# Shaping a minibinder against an EngB-type G domain

A loop phenylalanine, accompanied by a methionine, several prolines and the aliphatic side chains of a nearby helix, marks this site on an EngB-type G domain-containing protein from Mycenaceae. All complexes here are modelled, and the binding outcomes drawn from them are predictions, not measurements.

Target: MSILFRHGPKTTIVAQESAIRRKSSSAPFRITNAEFVAAASAVDQIPKLNDRPELRAAGRANCGKSTLLNAVLGRKDLLRTSKKAGCTTTLNFYRVGEHPGSVVLVDAPGYGARGRPEWGDLFDTYVSTRKQLRRIYILFNGKHILNPADLAMLAHISDTLFTQEGTQPYTLQAVITKADCIPNSSLGQVIPTIQKQIFENAPLCLPPIITSAVMRPMFGIDAVRANIAEACGLGLLKK

Starting 70-residue binder: MEIKNIKTLEELEKYFEELKEEIKFIEELKKLKEAFGIKEDYKRVILSALQYTWGQISVEELYNVLKEYS

In silico complex, binder last:
């Protein structure tokens, strides 16, 4: 059996394509008018946002999350206000798009900066109580294969997908950032190794979207935009 | 299939179907790079090929990348 079959790319894509097929009559969505709405550092501060579809982004500190999300939103520094981590962990809520096709992007601080225990309750409560949550994006810096902290985070989030009645109210999508930082001679080993690590620790996680916000043209950013629209049941409009 | 003169979408599709290992697939892309005359942005070609092996893009999309950067 070849390495191509072991990574299971066709199985994962078939599931993703099936979800896309249901979107033929979707409300239109543009990546415009992104704006900060609220921050929550505790459960009682989590805002009600009129049941808009929600997406969450998570990753280690310095994985390139703010750079990726700004690129996805077509903004230079919108998420810069969410980088004030210090000793306080906040979920930051952004409204993206216009009615009827708007969505909420929830940006979580990096977990590797001492914050794993401190943000755990807020993260777990958010995931368990927000019925409008559609997809969690887990970001990995592509420069290195996944380390033990990355694997632990994957396993933790994967365990939350199997709780209770066995339903899965949201999906998990991996994103590899900074693919430009991987030497060409290593690309064919590093990236498939990351995919294998993800599959082994979170089998229901969708295969990673490979991205670079610094390549010109940027790589994978339109794929993330399409993925967001699909996760929220919306028809992506190109501006 | 000999890589030297892949010139159509159908030939590219057959070439990739005969490859079964991602590592060999990437090594064979070096030969495709030379056959298509790709001189710049080789990283984009490799990344697009990985997307193809994961079913995230079609063989037609990969072919267009190879042609655009040749």
């Amino acid at each position: 059996m070849s390495i191509l079959f072991r990574h299971g790319p066709k199985t994962t894509i078939v599931a993703q394509e099936s979800a896309i097929r249901r979107k033929s009559s979707s409300a239109p969505f543009r990546i415009t008018n992104a704006e900060f709405v609220a921050a929550a550092s505790a459960v009682d501060q989590i805002p009600k946002l009129n049941d808009r579809p929600e997406l969450r982004a998570a990753g280690r500190a310095n994985c390139g999350k703010s750079t990726l999300l700004n690129a996805v939103l077509g903004r230079k520094d919108l998420l810069r206000t969410s980088k004030k981590a210090g000793c306080t962990t906040t979920l930051n809520f952004y409204r993206v798009g216009e009615h009827p096709g708007s969505v909420v992007l929830v940006d979580a601080p990096g977990y590797g900066a001492r914050g794993r225990p401190e943000w755990g309750d807020l993260f777990d409560t958010y995931v368990s109580t927000r019925k409008q949550l559609r997809r969690i994006y887990i970001l990995f810096n592509g420069k290195h294969i996944l380390n033990p902290a990355d694997l632990a985070m994957l396993a933790h989030i994967s365990d939350t997908l199997f709780t209770q009645e066995g339903t899965q109210p949201y999906t998990l999508q991996a994103v590899i950032t900074k693919a430009d930082c991987i030497p060409n001679s290593s690309l064919g080993q590093v990236i498939p190794t990351i995919q294998k690590q993800i599959f082994e620790n979170a089998p229901l996680c969708l295969p990673p979207i490979i991205t670079s916000a610094v390549m010109r043209p940027m790589f994978g950013i339109d794929a993330v935009r399409a993925n967001i629209a699909e996760a929220c049941g919306l028809g992506l409009l190109k501006k | 299939m000999e890589i030297k003169n892949i010139k159509t979408l159908e030939e590219l599709e057959k070439y990739f179907e005969e490859l079964k290992e991602e590592i060999k697939f990437i090594e064979e892309l070096k030969k495709l790079k030379e056959a298509f005359g790709i001189k710049e942005d080789y990283k984009r070609v490799i990344l697009s090929a990985l997307q193809y092996t994961w079913g995230q893009i079609s063989v037609e999309e990969l072919y267009n990348v190879l042609k655009e950067y040749s």

The binder's third helix supplies most of the interface, from Lys43 to Trp54, and covers the target's Leu187, Ile191, Ile210 and that phenylalanine, Phe219. Each candidate is built on the reference, the best design so far, which initially is the starting binder.

## 1. E21T + Q51M + Y69I

The binder's Gln51 rests on target Phe219, while its Glu21 and Tyr69 graze target Ser2 and Pro217. By the model, the candidate is about as likely to bind as the reference, which stays. Met51 adds target Ile209 and Ile210 in a shifted pose, but contacts lost elsewhere may offset this packing.

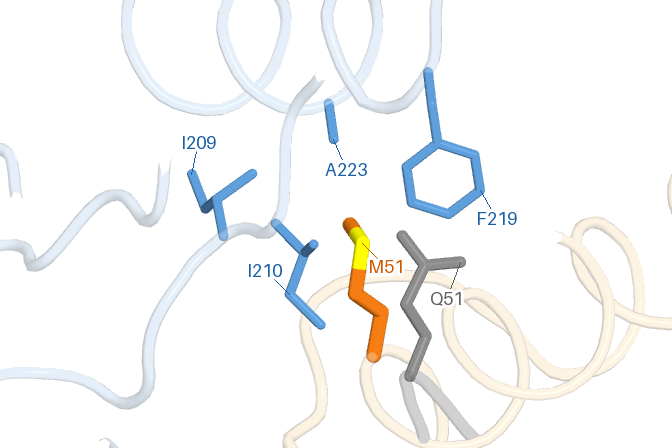
Q51M, old side chain gray and new orange, with target Ile209, Ile210, Phe219 and Ala223 in blue. In every panel, a dashed line is a polar contact in that particular model; the text follows the consensus of the predictions, so the two can differ.

## 2. K43R + L47E

Binder Lys43 hydrogen-bonds to the target's Asn184 and Ile182 backbone; one turn along, Leu47 sits among target Ala179, Leu187, Ile210, Met215 and Phe219. The model makes binding far less likely, and the pair is dropped. No reliable pose emerges. Burying a carboxylate among hydrophobic residues is the likelier cause, though the arginine may contribute.

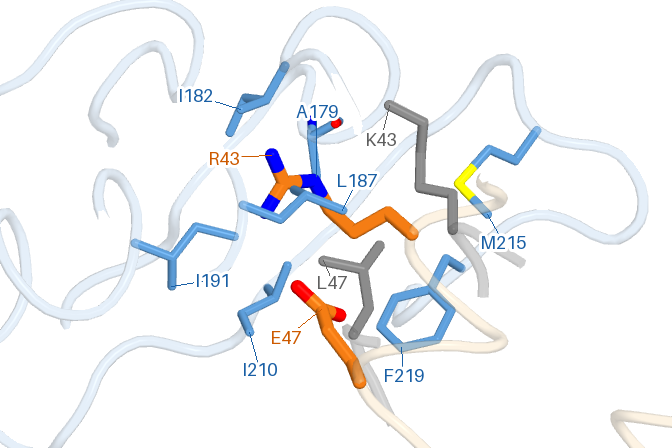
K43R + L47E laid onto the reference pose, near target Ile182, Leu187, Ile210 and Phe219.

## 3. L19D + S48F

The binder's loop residue Leu19 has no lasting partner, and its helical Ser48 just brushes target Phe219. The predicted chance of binding hardly moves, so the reference stands. Phe48 packs against Phe219, but binder Leu47 leaves target Ile210, perhaps an even trade.

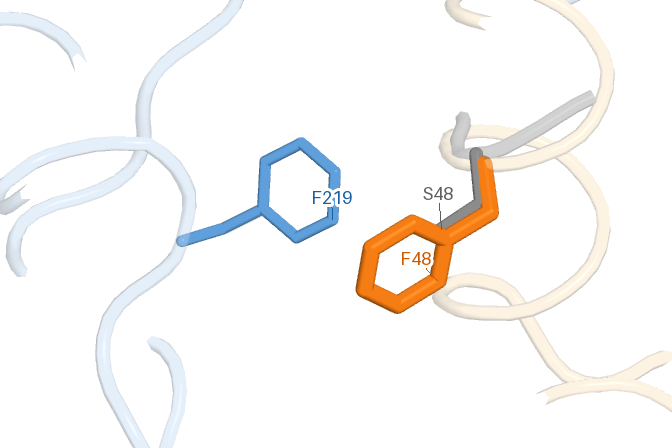
S48F beside target Phe219.

## 4. E28F

Glu28, in the binder's second helix, makes no regular contact with the target. This candidate is far more likely to bind, by the model, and becomes the reference. Phe28 has no regular contact either, though the pose shifts and binder Lys14 gains a salt bridge to target Glu200. The substitution may act through the binder's own packing; its contacts do not explain the gain.

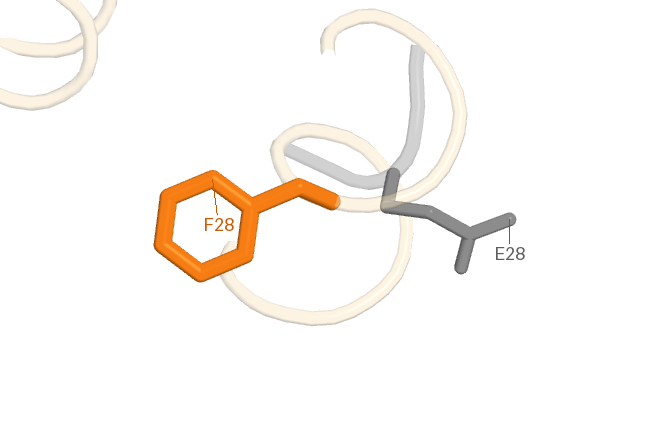
E28F, with no target residue close enough to draw.

## 5. Y42M + R44Y + L47Q

Binder Tyr42 grazes target Asn184. Binder Arg44 lies along target Met215, Pro217 and Phe219, bonding to the Pro217 backbone, and binder Leu47 meets target Leu187, Met215 and Phe219. Binding becomes far less likely in the model, and nothing is kept. Tyr44 retains the arginine's packing partners, while Gln47 sits against target Leu187, Ile210 and Phe219. An amide stripped of water there is a plausible culprit, although it is not tested alone.

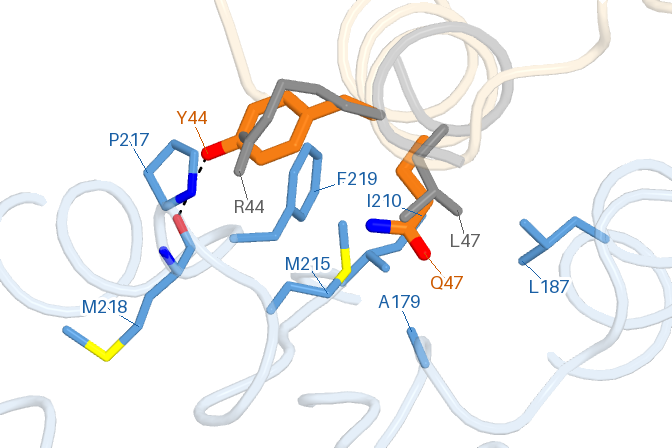
L47Q + R44Y among target Leu187, Ile210, Met215, Pro217 and Phe219.

## 6. E21L + I46T + Q51A

Binder Glu21 forms a salt bridge with target Lys196; binder Ile46 touches target Asn184 and Leu187, and binder Gln51 target Phe219. The model finds binding about equally likely, leaving the reference in place. The salt bridge goes and the pose moves, but the smaller Thr46 and Ala51 still reach Leu187 and Phe219, which may suffice.

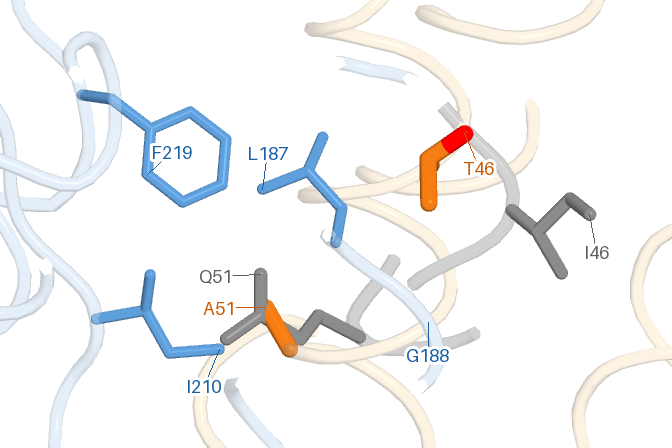
I46T + Q51A near target Leu187, Gly188, Ile210 and Phe219, with the old binder laid onto the new pose.

## 7. D41V + R44T

The binder's Asp41 hydrogen-bonds through its backbone to target Asn184, and its Arg44 holds the target loop around Pro217. The candidate is less likely to bind, by the model, and is set aside. Val41 merely packs against Asn184, and Thr44 reaches only target Phe219. Losing both hydrogen bonds together may be the cost.

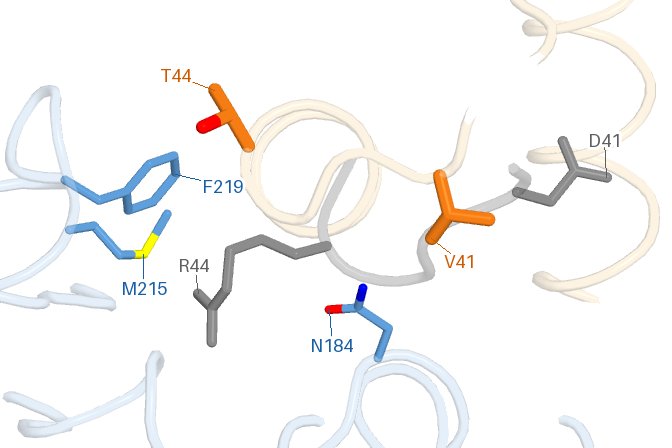
R44T + D41V near target Asn184, Met215 and Phe219, with the old binder laid onto the new pose.

## 8. K20P

Lys20, in a binder loop, has no persistent partner in the reference. Predicted binding is about as likely as before, so lysine stays. Pro20 skims target His7 in a shifted pose, suggesting that the loop tolerates a stiffer backbone without profiting from it.

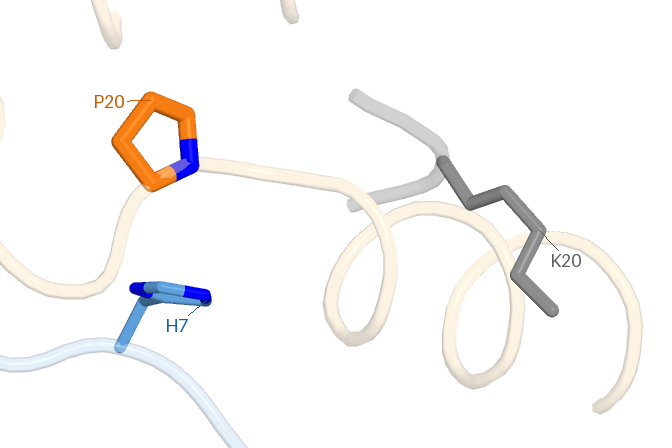
K20P beside target His7, with the old binder laid onto the new pose.

## 9. E22P + R44L + L50F

Binder Glu22 touches target Gln189, binder Arg44 the target's Pro217 loop, and binder Leu50 target Ile191 and Pro192. The model sees little change in the likelihood of binding, and the reference holds. Phe50 spreads onto target Leu187 and Ile210, Pro22 meets target Leu4, and Leu44 keeps only target Phe219. Gains and losses may cancel.

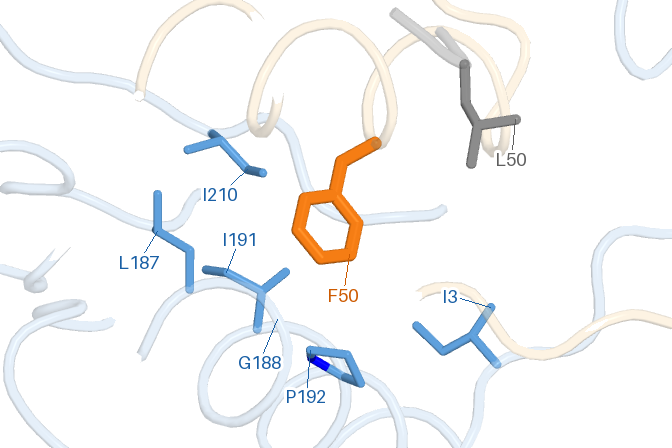
L50F near target Leu187, Ile191, Pro192 and Ile210, with the old binder laid onto the new pose.

## 10. R44V + L47A + L50R

The binder's Arg44, Leu47 and Leu50 form a stripe running from target Pro217 across Leu187 to Ile191. With all three replaced, binding is far less likely by the model, and the candidate is discarded. It cannot be placed with confidence. Alanine probably leaves a cavity while arginine brings charge onto a nonpolar surface, but their effects cannot be separated.

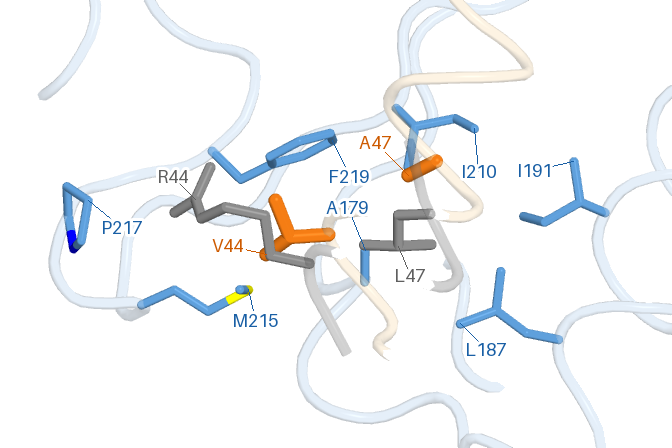
L47A + R44V with target Leu187, Ile210, Met215, Pro217 and Phe219.

## 11. Y42N + R44T

Binder Tyr42 lightly touches target Asn184, and binder Arg44 bonds to the target's Pro217 backbone. By the model, this pair leaves binding about as likely, and the reference is retained. Thr44 again reaches only target Phe219. The arginine thus seems dispensable here, so the loss in candidate 7 probably involves D41V, alone or in combination.

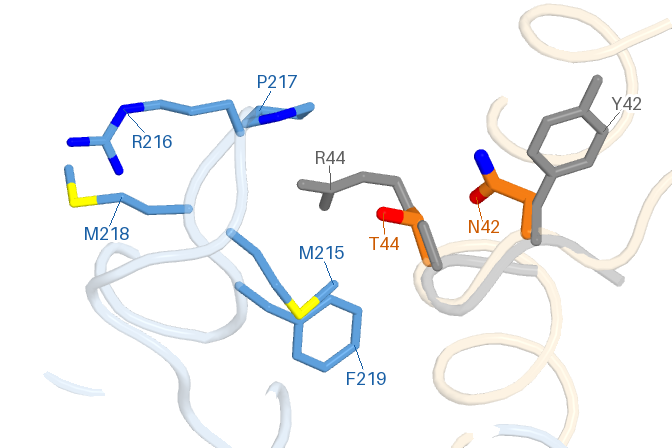
R44T + Y42N beside the target loop from Met215 to Phe219.

## 12. Y42E + L47K + Q56M

Binder Tyr42 skims target Asn184, binder Leu47 nestles between target Leu187, Met215 and Phe219, and binder Gln56 bonds to the target's Pro208 backbone. The model rates this candidate far less likely to bind, and it goes no further. There is no dependable pose to inspect. Charge at position 47 is again the leading suspect, now with the opposite sign.

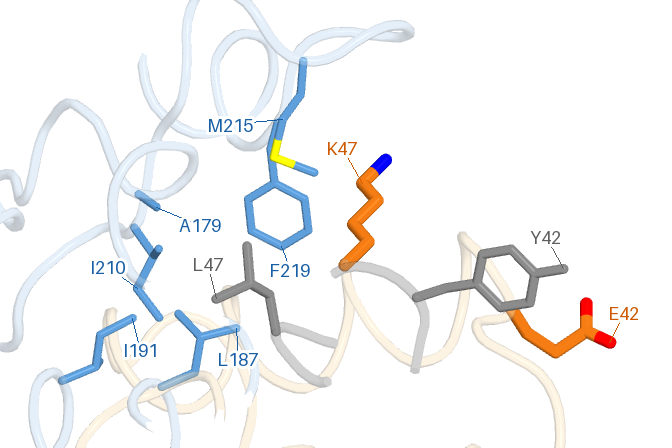
L47K + Y42E laid onto the reference pose, near target Leu187, Ile210, Met215 and Phe219.

## 13. F16I + K24A + W54F

The binder's Phe16 and Lys24 lack stable contacts, while its Trp54 covers target Ile191, Pro192, Gln195, Pro208 and Ile210. Binding is more likely, by the model, and all three substitutions enter the reference. Phe54 exchanges Pro192 for target Pro207, Ile16 meets target Ile3, and Ala24 grazes target Phe5 and Arg6. The smaller ring may let the helix settle differently, though the contacts near the target's N-terminus could matter as much.

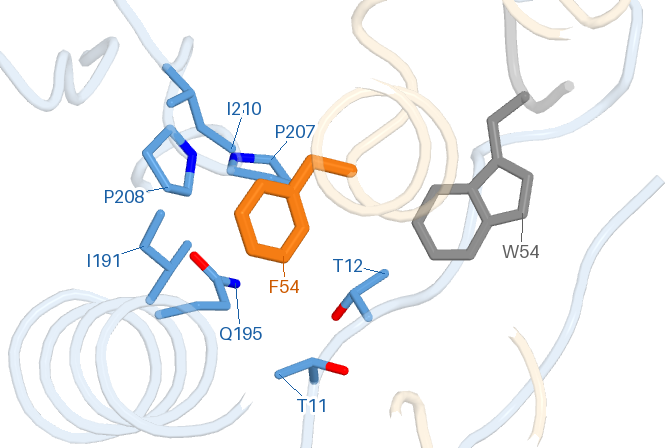
W54F near target Ile191, Gln195, Pro207, Pro208 and Ile210, with the old binder laid onto the new pose.

## 14. G55L + I57L

Just past the binder's third helix, Gly55 brushes target Val14 and Ala15, and binder Ile57 has no steady partner. The modelled chance of binding is much the same, so neither substitution is kept. Neither leucine engages the target consistently, which probably explains the indifference.

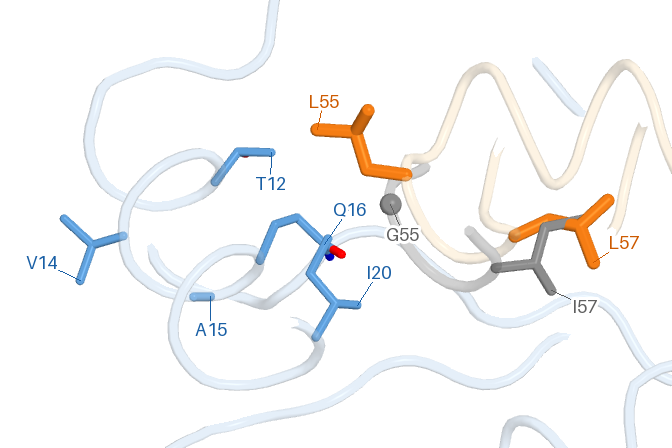
G55L + I57L near target Thr12, Val14, Ala15, Gln16 and Ile20.

## 15. L19D

The binder's Leu19 still makes no sustained contact. The candidate is neither clearly more nor less likely to bind in the model, and leucine remains. Asp19 also finds no partner; as in candidate 3, charge seems tolerable in a loop position off the interface.

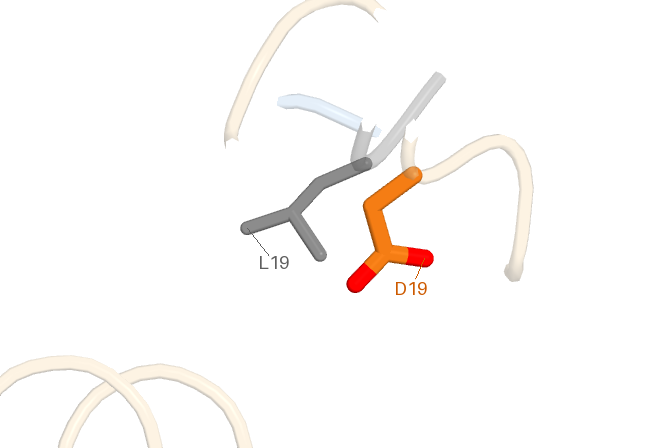
L19D, with no target residue near enough to show.

## 16. E22Y + T53M

Binder Glu22 lies against target Leu4 and Arg6, with a backbone hydrogen bond to the latter, and binder Thr53 touches target Phe5 and Ile13. The model gives similar odds of binding, and the reference is unchanged. Tyr22 moves to target Gly188 and Gln189, while Met53 keeps only Phe5, apparently swapping one set of peripheral contacts for another.

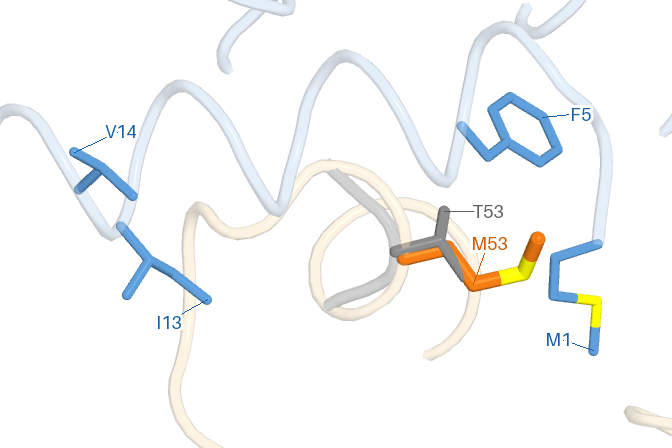
T53M beside target Met1, Phe5, Ile13 and Val14.

## 17. A24S + Q51G

Binder Ala24 grazes target Phe5 and Arg6, while binder Gln51 packs against target Ile210 and Phe219 and bonds to the Ile210 backbone. By the model, the candidate is more likely to bind, and it takes over as the reference. Ser24 skims target Ser2 and Ile3. Gly51 scarcely reaches Ile210, but binder Gln56 now bonds to that backbone and packs against target Ile210 and Ala223. Removing the side chain may make room for Gln56, though alanine brings no gain in candidate 6 and Ser24 may share the credit.

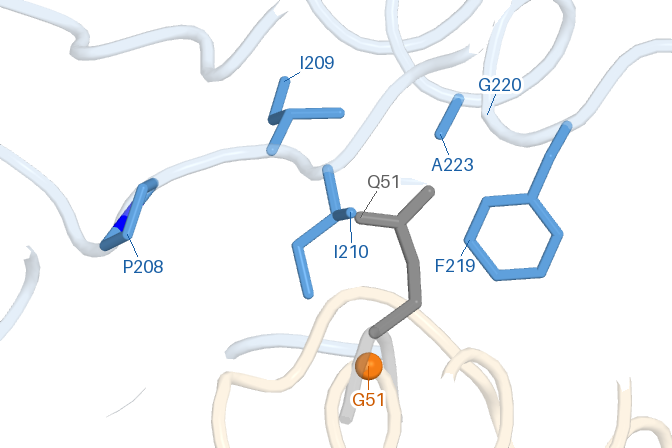
Q51G near target Pro208, Ile209, Ile210, Phe219 and Ala223.

## 18. K20E

The binder's loop residue Lys20 remains without a regular partner. Reversing its charge leaves predicted binding about as likely, and the reference stays. Glu20 bonds to target His7 through its backbone, and binder Glu21 pairs with target Arg6. Such polar contacts at the rim may gain little over contacts with water.

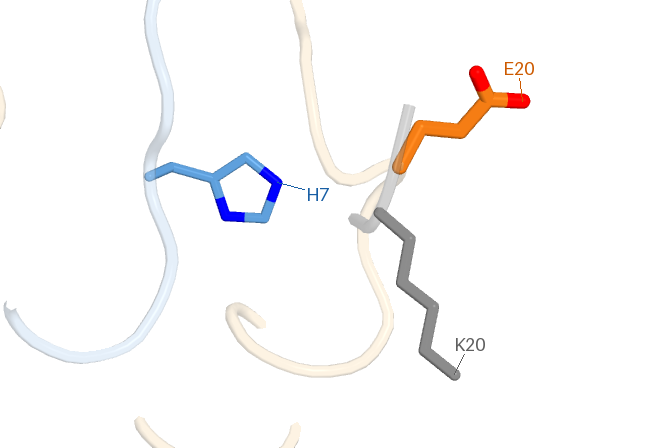
K20E beside target His7.

## What this target wants

The best design is candidate 17, carrying F16I + K24S + E28F + Q51G + W54F. By the model, it is far more likely to bind than the start, and its interface is confidently predicted.

Final binder: MEIKNIKTLEELEKYIEELKEEISFIEFLKKLKEAFGIKEDYKRVILSALGYTFGQISVEELYNVLKEYS

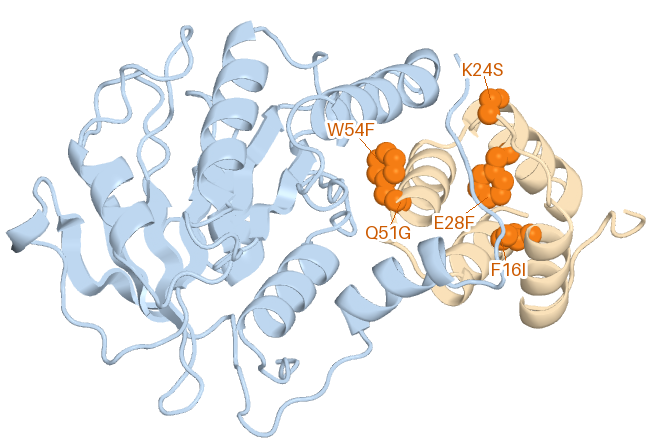
The final complex, target pale blue and binder pale orange, with side chains that differ from the start as orange spheres.

The predictions favor a hydrophobic stripe on the binder's third helix: Leu47 against target Ala179, Leu187, Met215 and Phe219; leucine or phenylalanine at 50 over target Ile191 and Pro192; and Phe54 against target Ile191, Pro208 and Ile210. Charged, polar or very small residues at 47 are the main thing to avoid. Every candidate carrying one is predicted to fare far worse, although each has other substitutions too.

Hydrogen bonds flank the stripe. At one end, binder Asp41 and Lys43 engage target Asn184 and the nearby backbone, and both look worth keeping. At the other, binder Gln56 reaches the target's Ile210 backbone, with glycine at binder position 51 apparently leaving it room. Binder Arg44 bonds to the target's Pro217 backbone but can be replaced in some combinations.

The predictions also favor phenylalanine at binder position 28, the only gain traced to a single substitution, though no direct contact accounts for it. Extra hydrophobic bulk at 48, 53 or 55 and changes to the binder's loop from 19 to 22 bring no clear predicted benefit in the combinations tried.